Mutating a nanobody against a BrnT family toxin

The target, a bacterial BrnT family toxin: MKFEYDSEKSVSNHNKHGINFHEAQSLWEDPEYIEIPAITSDEPQFLVIGKINGKHWSGVITYRGECIRIISVRRSRKEEIDLYES

The starting binder, a nanobody (VHH): QLQLVESGGGLVQPGGSLRLSCEASGFTFRFYSMGWYRQAPGKQRELVAFIYPLGSTKYADSVKGRFTISRDNAKNTVYLQMNSLRPEDTAIYYCAKALGVRPGTGLFFIDYWGKGTPVTVSS

The two are predicted to dock like this:
Amino acid sequence: MKFEYDSEKSVSNHNKHGINFHEAQSLWEDPEYIEIPAITSDEPQFLVIGKINGKHWSGVITYRGECIRIISVRRSRKEEIDLYES
Amino acid sequence: QLQLVESGGGLVQPGGSLRLSCEASGFTFRFYSMGWYRQAPGKQRELVAFIYPLGSTKYADSVKGRFTISRDNAKNTVYLQMNSLRPEDTAIYYCAKALGVRPGTGLFFIDYWGKGTPVTVSS
Repeated sequence: MKFEYDSEKSVSNHNKHGINFHEAQSLWEDPEYIEIPAITSDEPQFLVIGKINGKHWSGVITYRGECIRIISVRRSRKEEIDLYES
Repeated sequence: QLQLVESGGGLVQPGGSLRLSCEASGFTFRFYSMGWYRQAPGKQRELVAFIYPLGSTKYADSVKGRFTISRDNAKNTVYLQMNSLRPEDTAIYYCAKALGVRPGTGLFFIDYWGKGTPVTVSS
């Protein structure tokens, strides 16, 4: 897998949510991760829900060909955890 | 309003062919994985085939080499070409829209089902 991201956004994501976008790549190492389309008005995005070190994280991404662009990452909400564990 | 409308089912002799169609509306079709499931009387509904938004596919072992799933994003339609049909393929075939996927296991989280189209394979 190839990843890309805005480095300034990665730093601000770490300050706000406690994870940078390099660390967030571990979401794709969870064999149980979920991908859900996130319907937007501008361009297609996807919500990825997975576990890193026993904690649930939700990442917003888009695809650039086979490359994954990471847009933001935060702790998963209750409903996202419920879907992941279902 | 979300709709999945299946067609193309019917009665066919063993060894015959059928092509199922599922026309979708009410959502942005090209973003979603779509699937065909089937349910025979007294059995659980089972995955037959599904297709990812970019066109890669997965099949149940029992249909590999005989069935082909495809999609036409311009027509918002998913197809199932069924060749070399056998009596054990007799079932109601359901079109399904996935809310999301678990790529590592191939599990689909289905959020909408079509009404189904019956297929009977009999002499």

The site on the target runs from Pro31 to Asp42 and includes a strand, Ile34 to Pro37. It also takes in Pro44, Phe46, Tyr63, Gly65, Ser86 and the helical residues Leu83 and Tyr84. Numbering is sequential along each chain and follows no antibody scheme.

All structures and changes in binding here come from computation, not measurement. Each variant is made from, and compared with, the best design so far, called the reference.

1. Problem: Binder Pro53, in CDR2, has no steady target contact, and Thr105, in CDR3, only grazes target Pro31 and Glu32. Could P53V+T105R give a tighter hold? Solution: Yes, a far tighter hold is predicted, and this variant becomes the reference. Val53 packs against target Phe46, while Arg105 lies against Pro31 and Glu32 and forms a salt bridge with the latter. Binder Leu54 also gains contact with target Tyr63. Both hydrophobic packing and charge pairing plausibly help, though this variant cannot separate them.

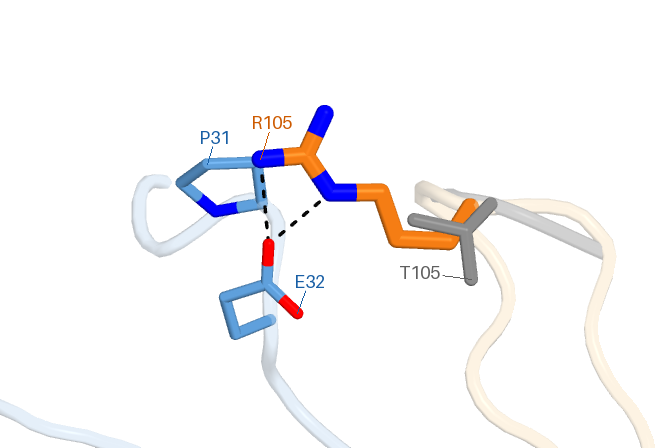
T105R beside target Pro31 and Glu32, with the old side chain gray, the new one orange and target residues blue. In every panel, a dashed line is a polar contact in that particular model; the text follows the consensus of the predictions, so the two can differ.

2. Problem: Binder Phe109, in CDR3, rests on target Ile34 and Leu83. Would the F109D variant bind better or worse than the reference? Solution: Far worse, by prediction, so Phe109 stays. Asp109 makes no steady contact, and binder Arg102 loses its packing and salt bridge with target Glu32, although it gains a hydrogen bond to the Leu83 backbone. A short, charged side chain probably cannot replace a ring on this hydrophobic patch.

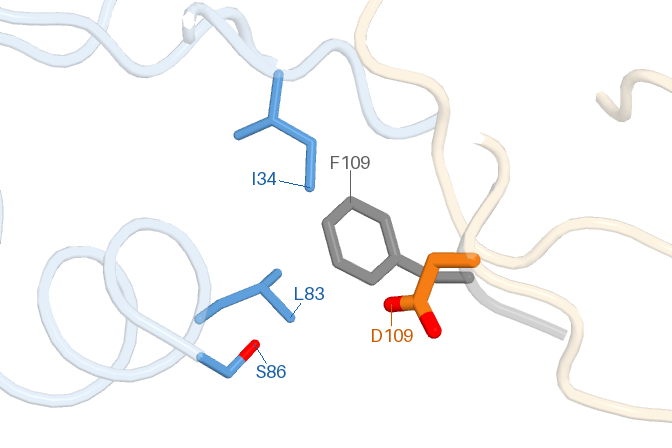
F109D with target Ile34, Leu83 and Ser86.

3. Problem: Binder Arg102, in CDR3, hydrogen-bonds to the backbone of target Glu32 and Tyr84, packs against Glu32 and Ile34, and forms a salt bridge with Glu32. Does R102Y favor or disfavor binding? Solution: It strongly disfavors predicted binding and is dropped. The variant cannot be placed reliably on the target, so its contacts are unknown. Tyrosine lacks arginine's charge and multiple hydrogen-bond donors, which likely explains the loss.

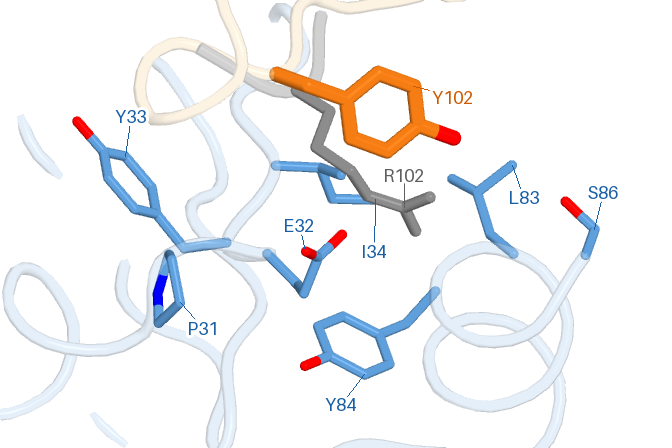
R102Y with target Pro31 to Ile34, Leu83, Tyr84 and Ser86.

4. Problem: Binder Leu99, in CDR3, only brushes target Ile36, Pro37 and Leu83. Should we prioritize L99W when choosing which binders to make? Solution: Yes, predicted binding rises, and Trp99 joins the reference. It packs against target Ile36 and Leu83. The larger ring seems to cover hydrophobic surface that leucine could scarcely reach.

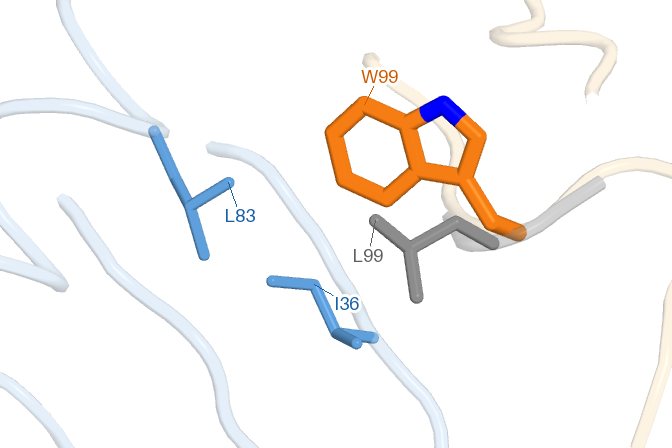
L99W with target Ile36 and Leu83.

5. Problem: In the binder's CDR3, Val101 shares a backbone-to-backbone hydrogen bond with target Glu35, and Gly104 lightly touches Pro31 and Tyr33. Would V101A+G104S bind less well than the reference? Solution: Yes, less well in the model, and neither mutation is kept. Ala101 retains the backbone bond and Ser104 meets target Pro31. Binder Pro103 gains packing against Glu35, while Arg102 loses its packing against Glu32. The loop may settle differently, but either mutation could be responsible.

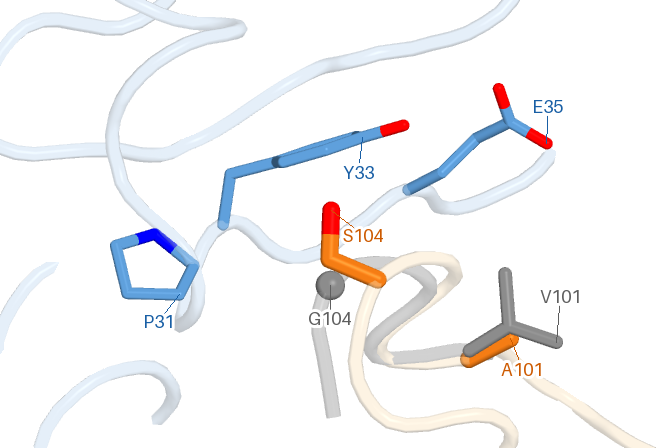
V101A+G104S with target Pro31, Tyr33 and Glu35.

6. Problem: Binder Arg105 lies against target Pro31 and Glu32 and pairs with the charge of Glu32. Could R105S give a tighter hold? Solution: No, the computed hold is looser, so Arg105 stays. Ser105 makes a backbone-to-backbone hydrogen bond with Pro31, but the packing and salt bridge are gone. This single mutation suggests that arginine's reach and charge contribute in their own right.

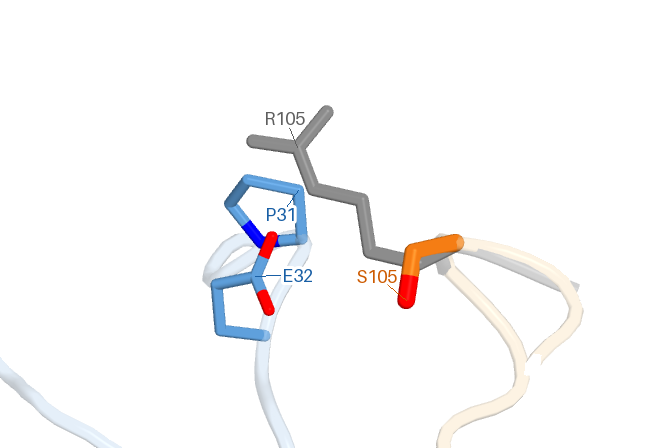
R105S with target Pro31 and Glu32.

7. Problem: Binder Val101 meets target Glu35 through their backbone hydrogen bond. Would the V101Y variant bind better or worse than the reference? Solution: It is predicted to bind far worse and is set aside. Tyr101 keeps the backbone bond and adds both packing and another hydrogen bond to Glu35, so the contacts do not explain the result. Perhaps valine better supports the local backbone shape.

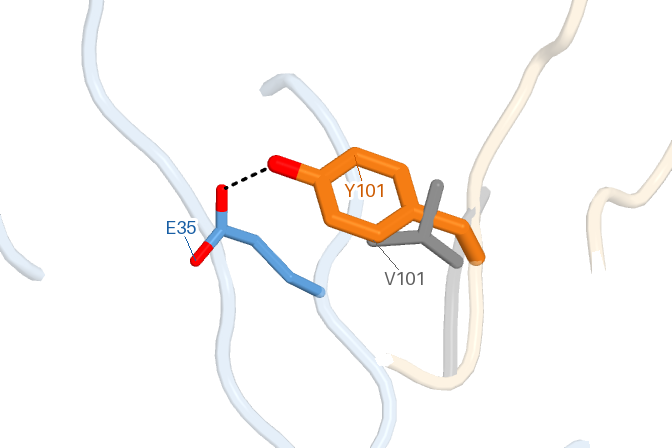
V101Y with target Glu35.

8. Problem: Binder Pro103, in CDR3, sits against target Tyr33. Does P103I favor or disfavor binding? Solution: It strongly disfavors binding in the model, and proline stays. Ile103 packs against target Tyr33 and Glu35, while binder Arg105 loses its packing on Pro31. Proline's ring restricts the backbone, and that restraint may matter more than extra contact.

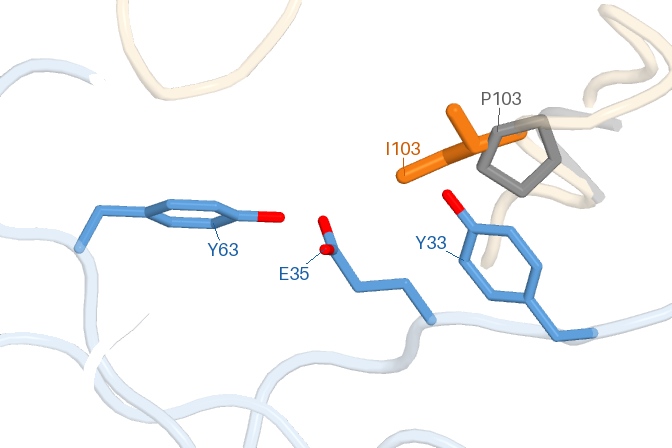
P103I with target Tyr33, Glu35 and Tyr63.

9. Problem: Binder Tyr32, in CDR1, rests on target Pro37, and binder Val53 on target Phe46. Should we prioritize Y32M+V53F? Solution: There is no particular reason to, since predicted binding is about the same, and the reference stands. Met32 still meets Pro37, and Phe53 reaches Tyr63 as well as Phe46. Both positions may tolerate other hydrophobic side chains, or a gain at one may offset a loss at the other.

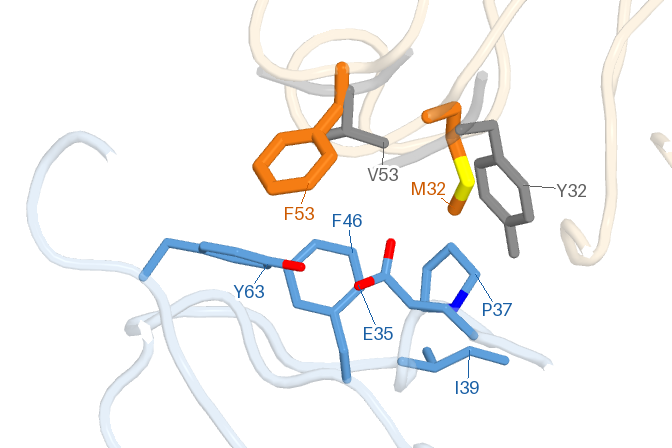
Y32M+V53F with target Glu35, Pro37, Ile39, Phe46 and Tyr63.

10. Problem: Binder Gly100, in CDR3, makes only glancing contact with target Glu35. Would the G100D variant bind less well than the reference? Solution: Yes, it is expected to bind far less well and is discarded. No dependable bound arrangement emerges, leaving no contacts to interpret. A side chain here may crowd or distort the loop, and an acidic one might also repel Glu35.

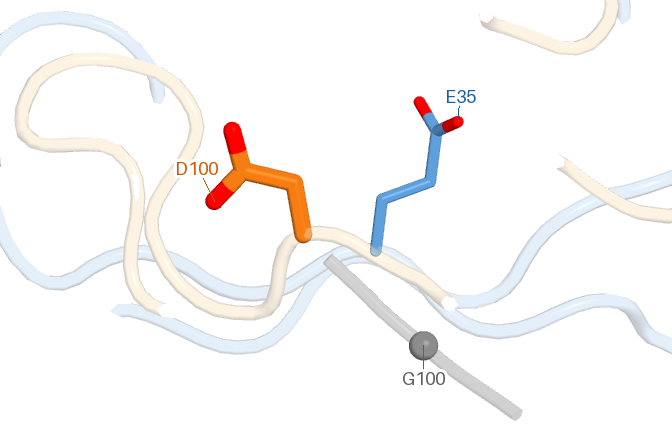
G100D laid onto the reference's pose, with target Glu35.

11. Problem: Binder Pro103 packs against the ring of target Tyr33. Could P103W give a tighter hold? Solution: No, the predicted hold is far looser, and the reference is unchanged. Despite its size, Trp103 hardly touches Tyr33, and binder Arg105 again loses its packing on target Pro31. As with isoleucine, removing proline's restraint may disturb the neighboring part of the loop.

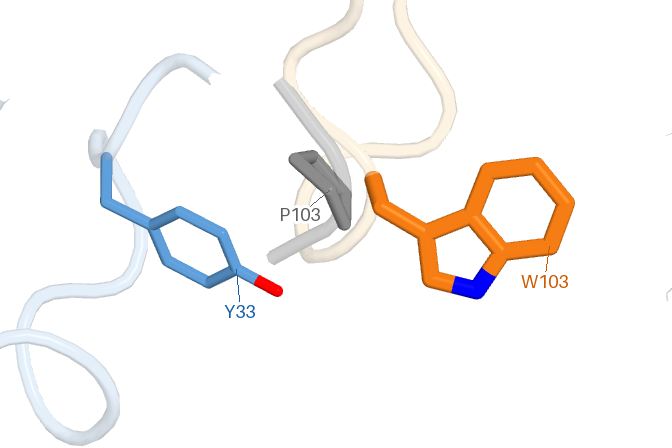
P103W with target Tyr33.

12. Problem: Binder Phe31, in CDR1, rests on target Pro44, while binder Arg102 engages Glu32, Ile34 and Tyr84. Would F31R+R102F bind better or worse than the reference? Solution: Far worse, by prediction, and both mutations are dropped. The model finds no trustworthy placement for this variant. Losing arginine's salt bridge and hydrogen bonds could be enough, given the result for R102Y, so the effect of F31R remains unknown.

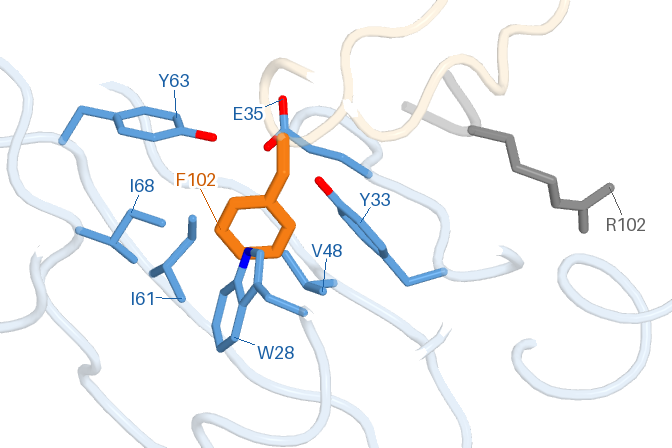
R102F, with the variant laid onto the reference's pose and target residues including Tyr33, Glu35 and Tyr63.

13. Problem: Binder Gly100 skims target Glu35, and binder Arg105 packs against Pro31 and Glu32, forming a salt bridge with the latter. Does G100R+R105K favor or disfavor binding? Solution: It strongly disfavors computed binding, so neither is kept. Lys105 preserves arginine's contacts. Arg100 packs against target Ile34 and Ile36 and hydrogen-bonds to Ser86 and the Leu83 backbone. These contacts do not account for the loss. Together with G100D, the result suggests that the loop needs glycine's small size or backbone freedom, although R105K may share the blame.

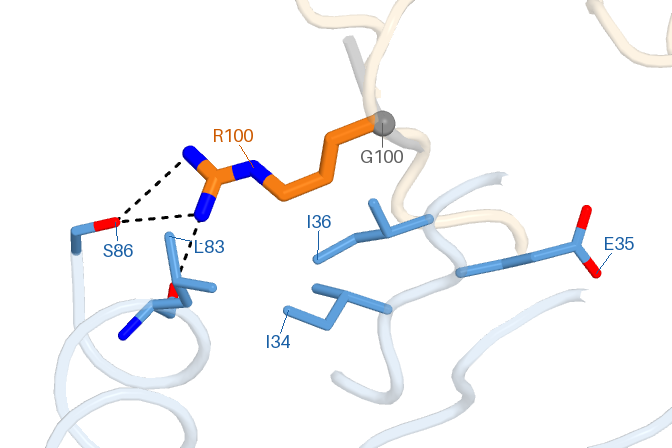
G100R with target Ile34, Glu35, Ile36, Leu83 and Ser86.

14. Problem: Binder Leu54, in CDR2, lies against target Tyr63. Should we prioritize L54Q? Solution: Yes, modelled binding rises, and this variant becomes the reference. Gln54 still packs against Tyr63, and new packing appears elsewhere: binder Arg30 on target Pro44, Val53 on Tyr63, and Trp99 on Ile34. A polar side chain may suit this spot while letting the binder settle more closely across the site.

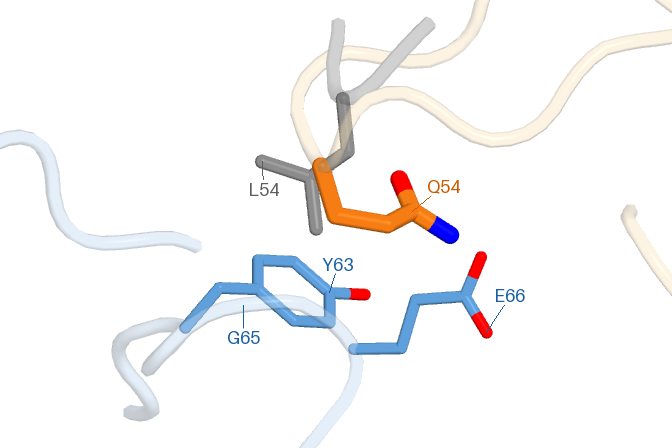
L54Q with target Tyr63, Gly65 and Glu66.

15. Problem: Binder Val53 now touches target Phe46 and Tyr63, and binder Val101 has its backbone bond with Glu35. Would V53I+V101T bind less well than the reference? Solution: Yes, far less well in the prediction, so both valines stay. Thr101 keeps the backbone bond, but Ile53 packs only against Phe46, and binder Trp99 loses its packing on target Ile34. Extra bulk at 53 or added polarity at 101 may shift the fit, and this variant cannot tell us which.

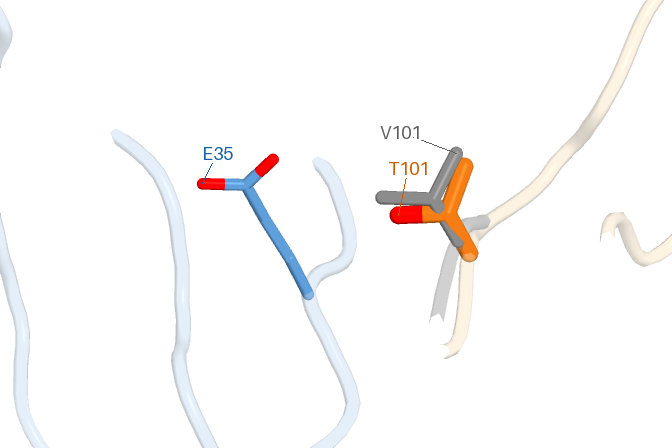
V101T with target Glu35.

16. Problem: Binder Pro103 still rests on target Tyr33. Could P103L give a tighter hold? Solution: No, a far looser hold is predicted, and proline is retained. Leu103 also packs against Tyr33, but binder Trp99 loses its packing on target Ile34. Isoleucine, tryptophan and leucine all fare poorly here, which points to a role for proline in shaping the loop.

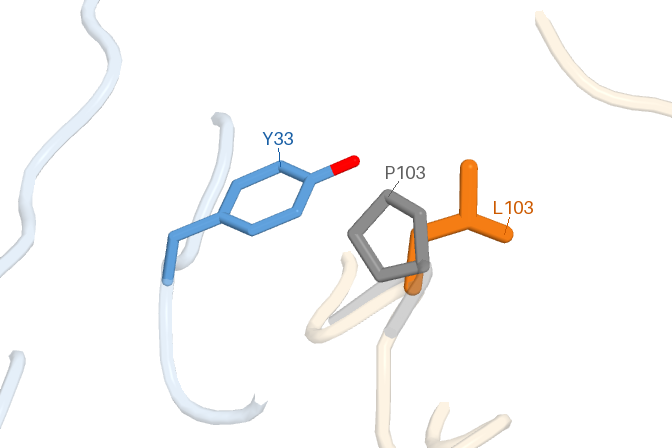
P103L with target Tyr33.

The best design overall is variant 14, which carries P53V+L54Q+L99W+T105R. It is predicted to bind far better than the starting nanobody, and its interface is modelled with confidence.

Its sequence: QLQLVESGGGLVQPGGSLRLSCEASGFTFRFYSMGWYRQAPGKQRELVAFIYVQGSTKYADSVKGRFTISRDNAKNTVYLQMNSLRPEDTAIYYCAKAWGVRPGRGLFFIDYWGKGTPVTVSS

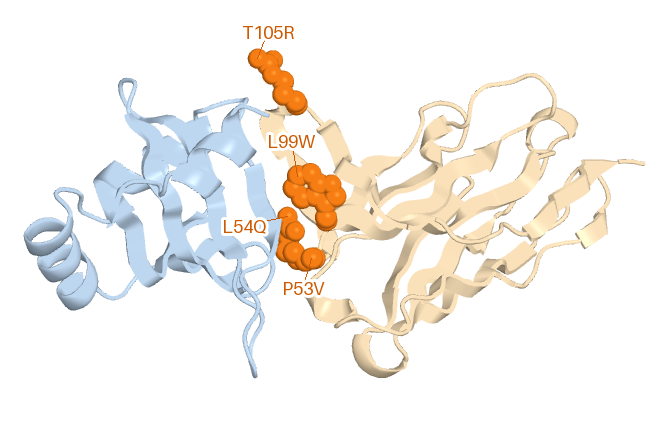
The whole final complex, with the target pale blue, the binder pale orange and the side chains that differ from the start as orange spheres.

What, then, does this target want from a binder? The predictions favor a CDR3 that brings positive charge to target Glu32 and aromatic rings to the hydrophobic patch of Ile34, Ile36 and Leu83. Binder Arg102 and Arg105 supply the charge, with Arg102 also bonding to the target backbone, and Trp99 and Phe109 supply the rings. The predictions also favor keeping binder Gly100, Val101 and Pro103, probably because they shape the loop for backbone pairing with target Glu35 and packing on Tyr33.

In CDR2, the favored pair is Val53, against target Phe46 and Tyr63, and the polar Gln54, against Tyr63. In CDR1, Arg30, Phe31 and Tyr32 together cover target Pro37, Thr40, Asp42 and Pro44, though no single mutation tests what they need.

The predictions argue against aromatic replacements for binder Arg102, aspartate at 109, serine at 105, charged residues at 100, tyrosine at 101 and large hydrophobic replacements for Pro103. Added contacts alone are a poor guide, since several variants gain them while their predicted binding falls sharply.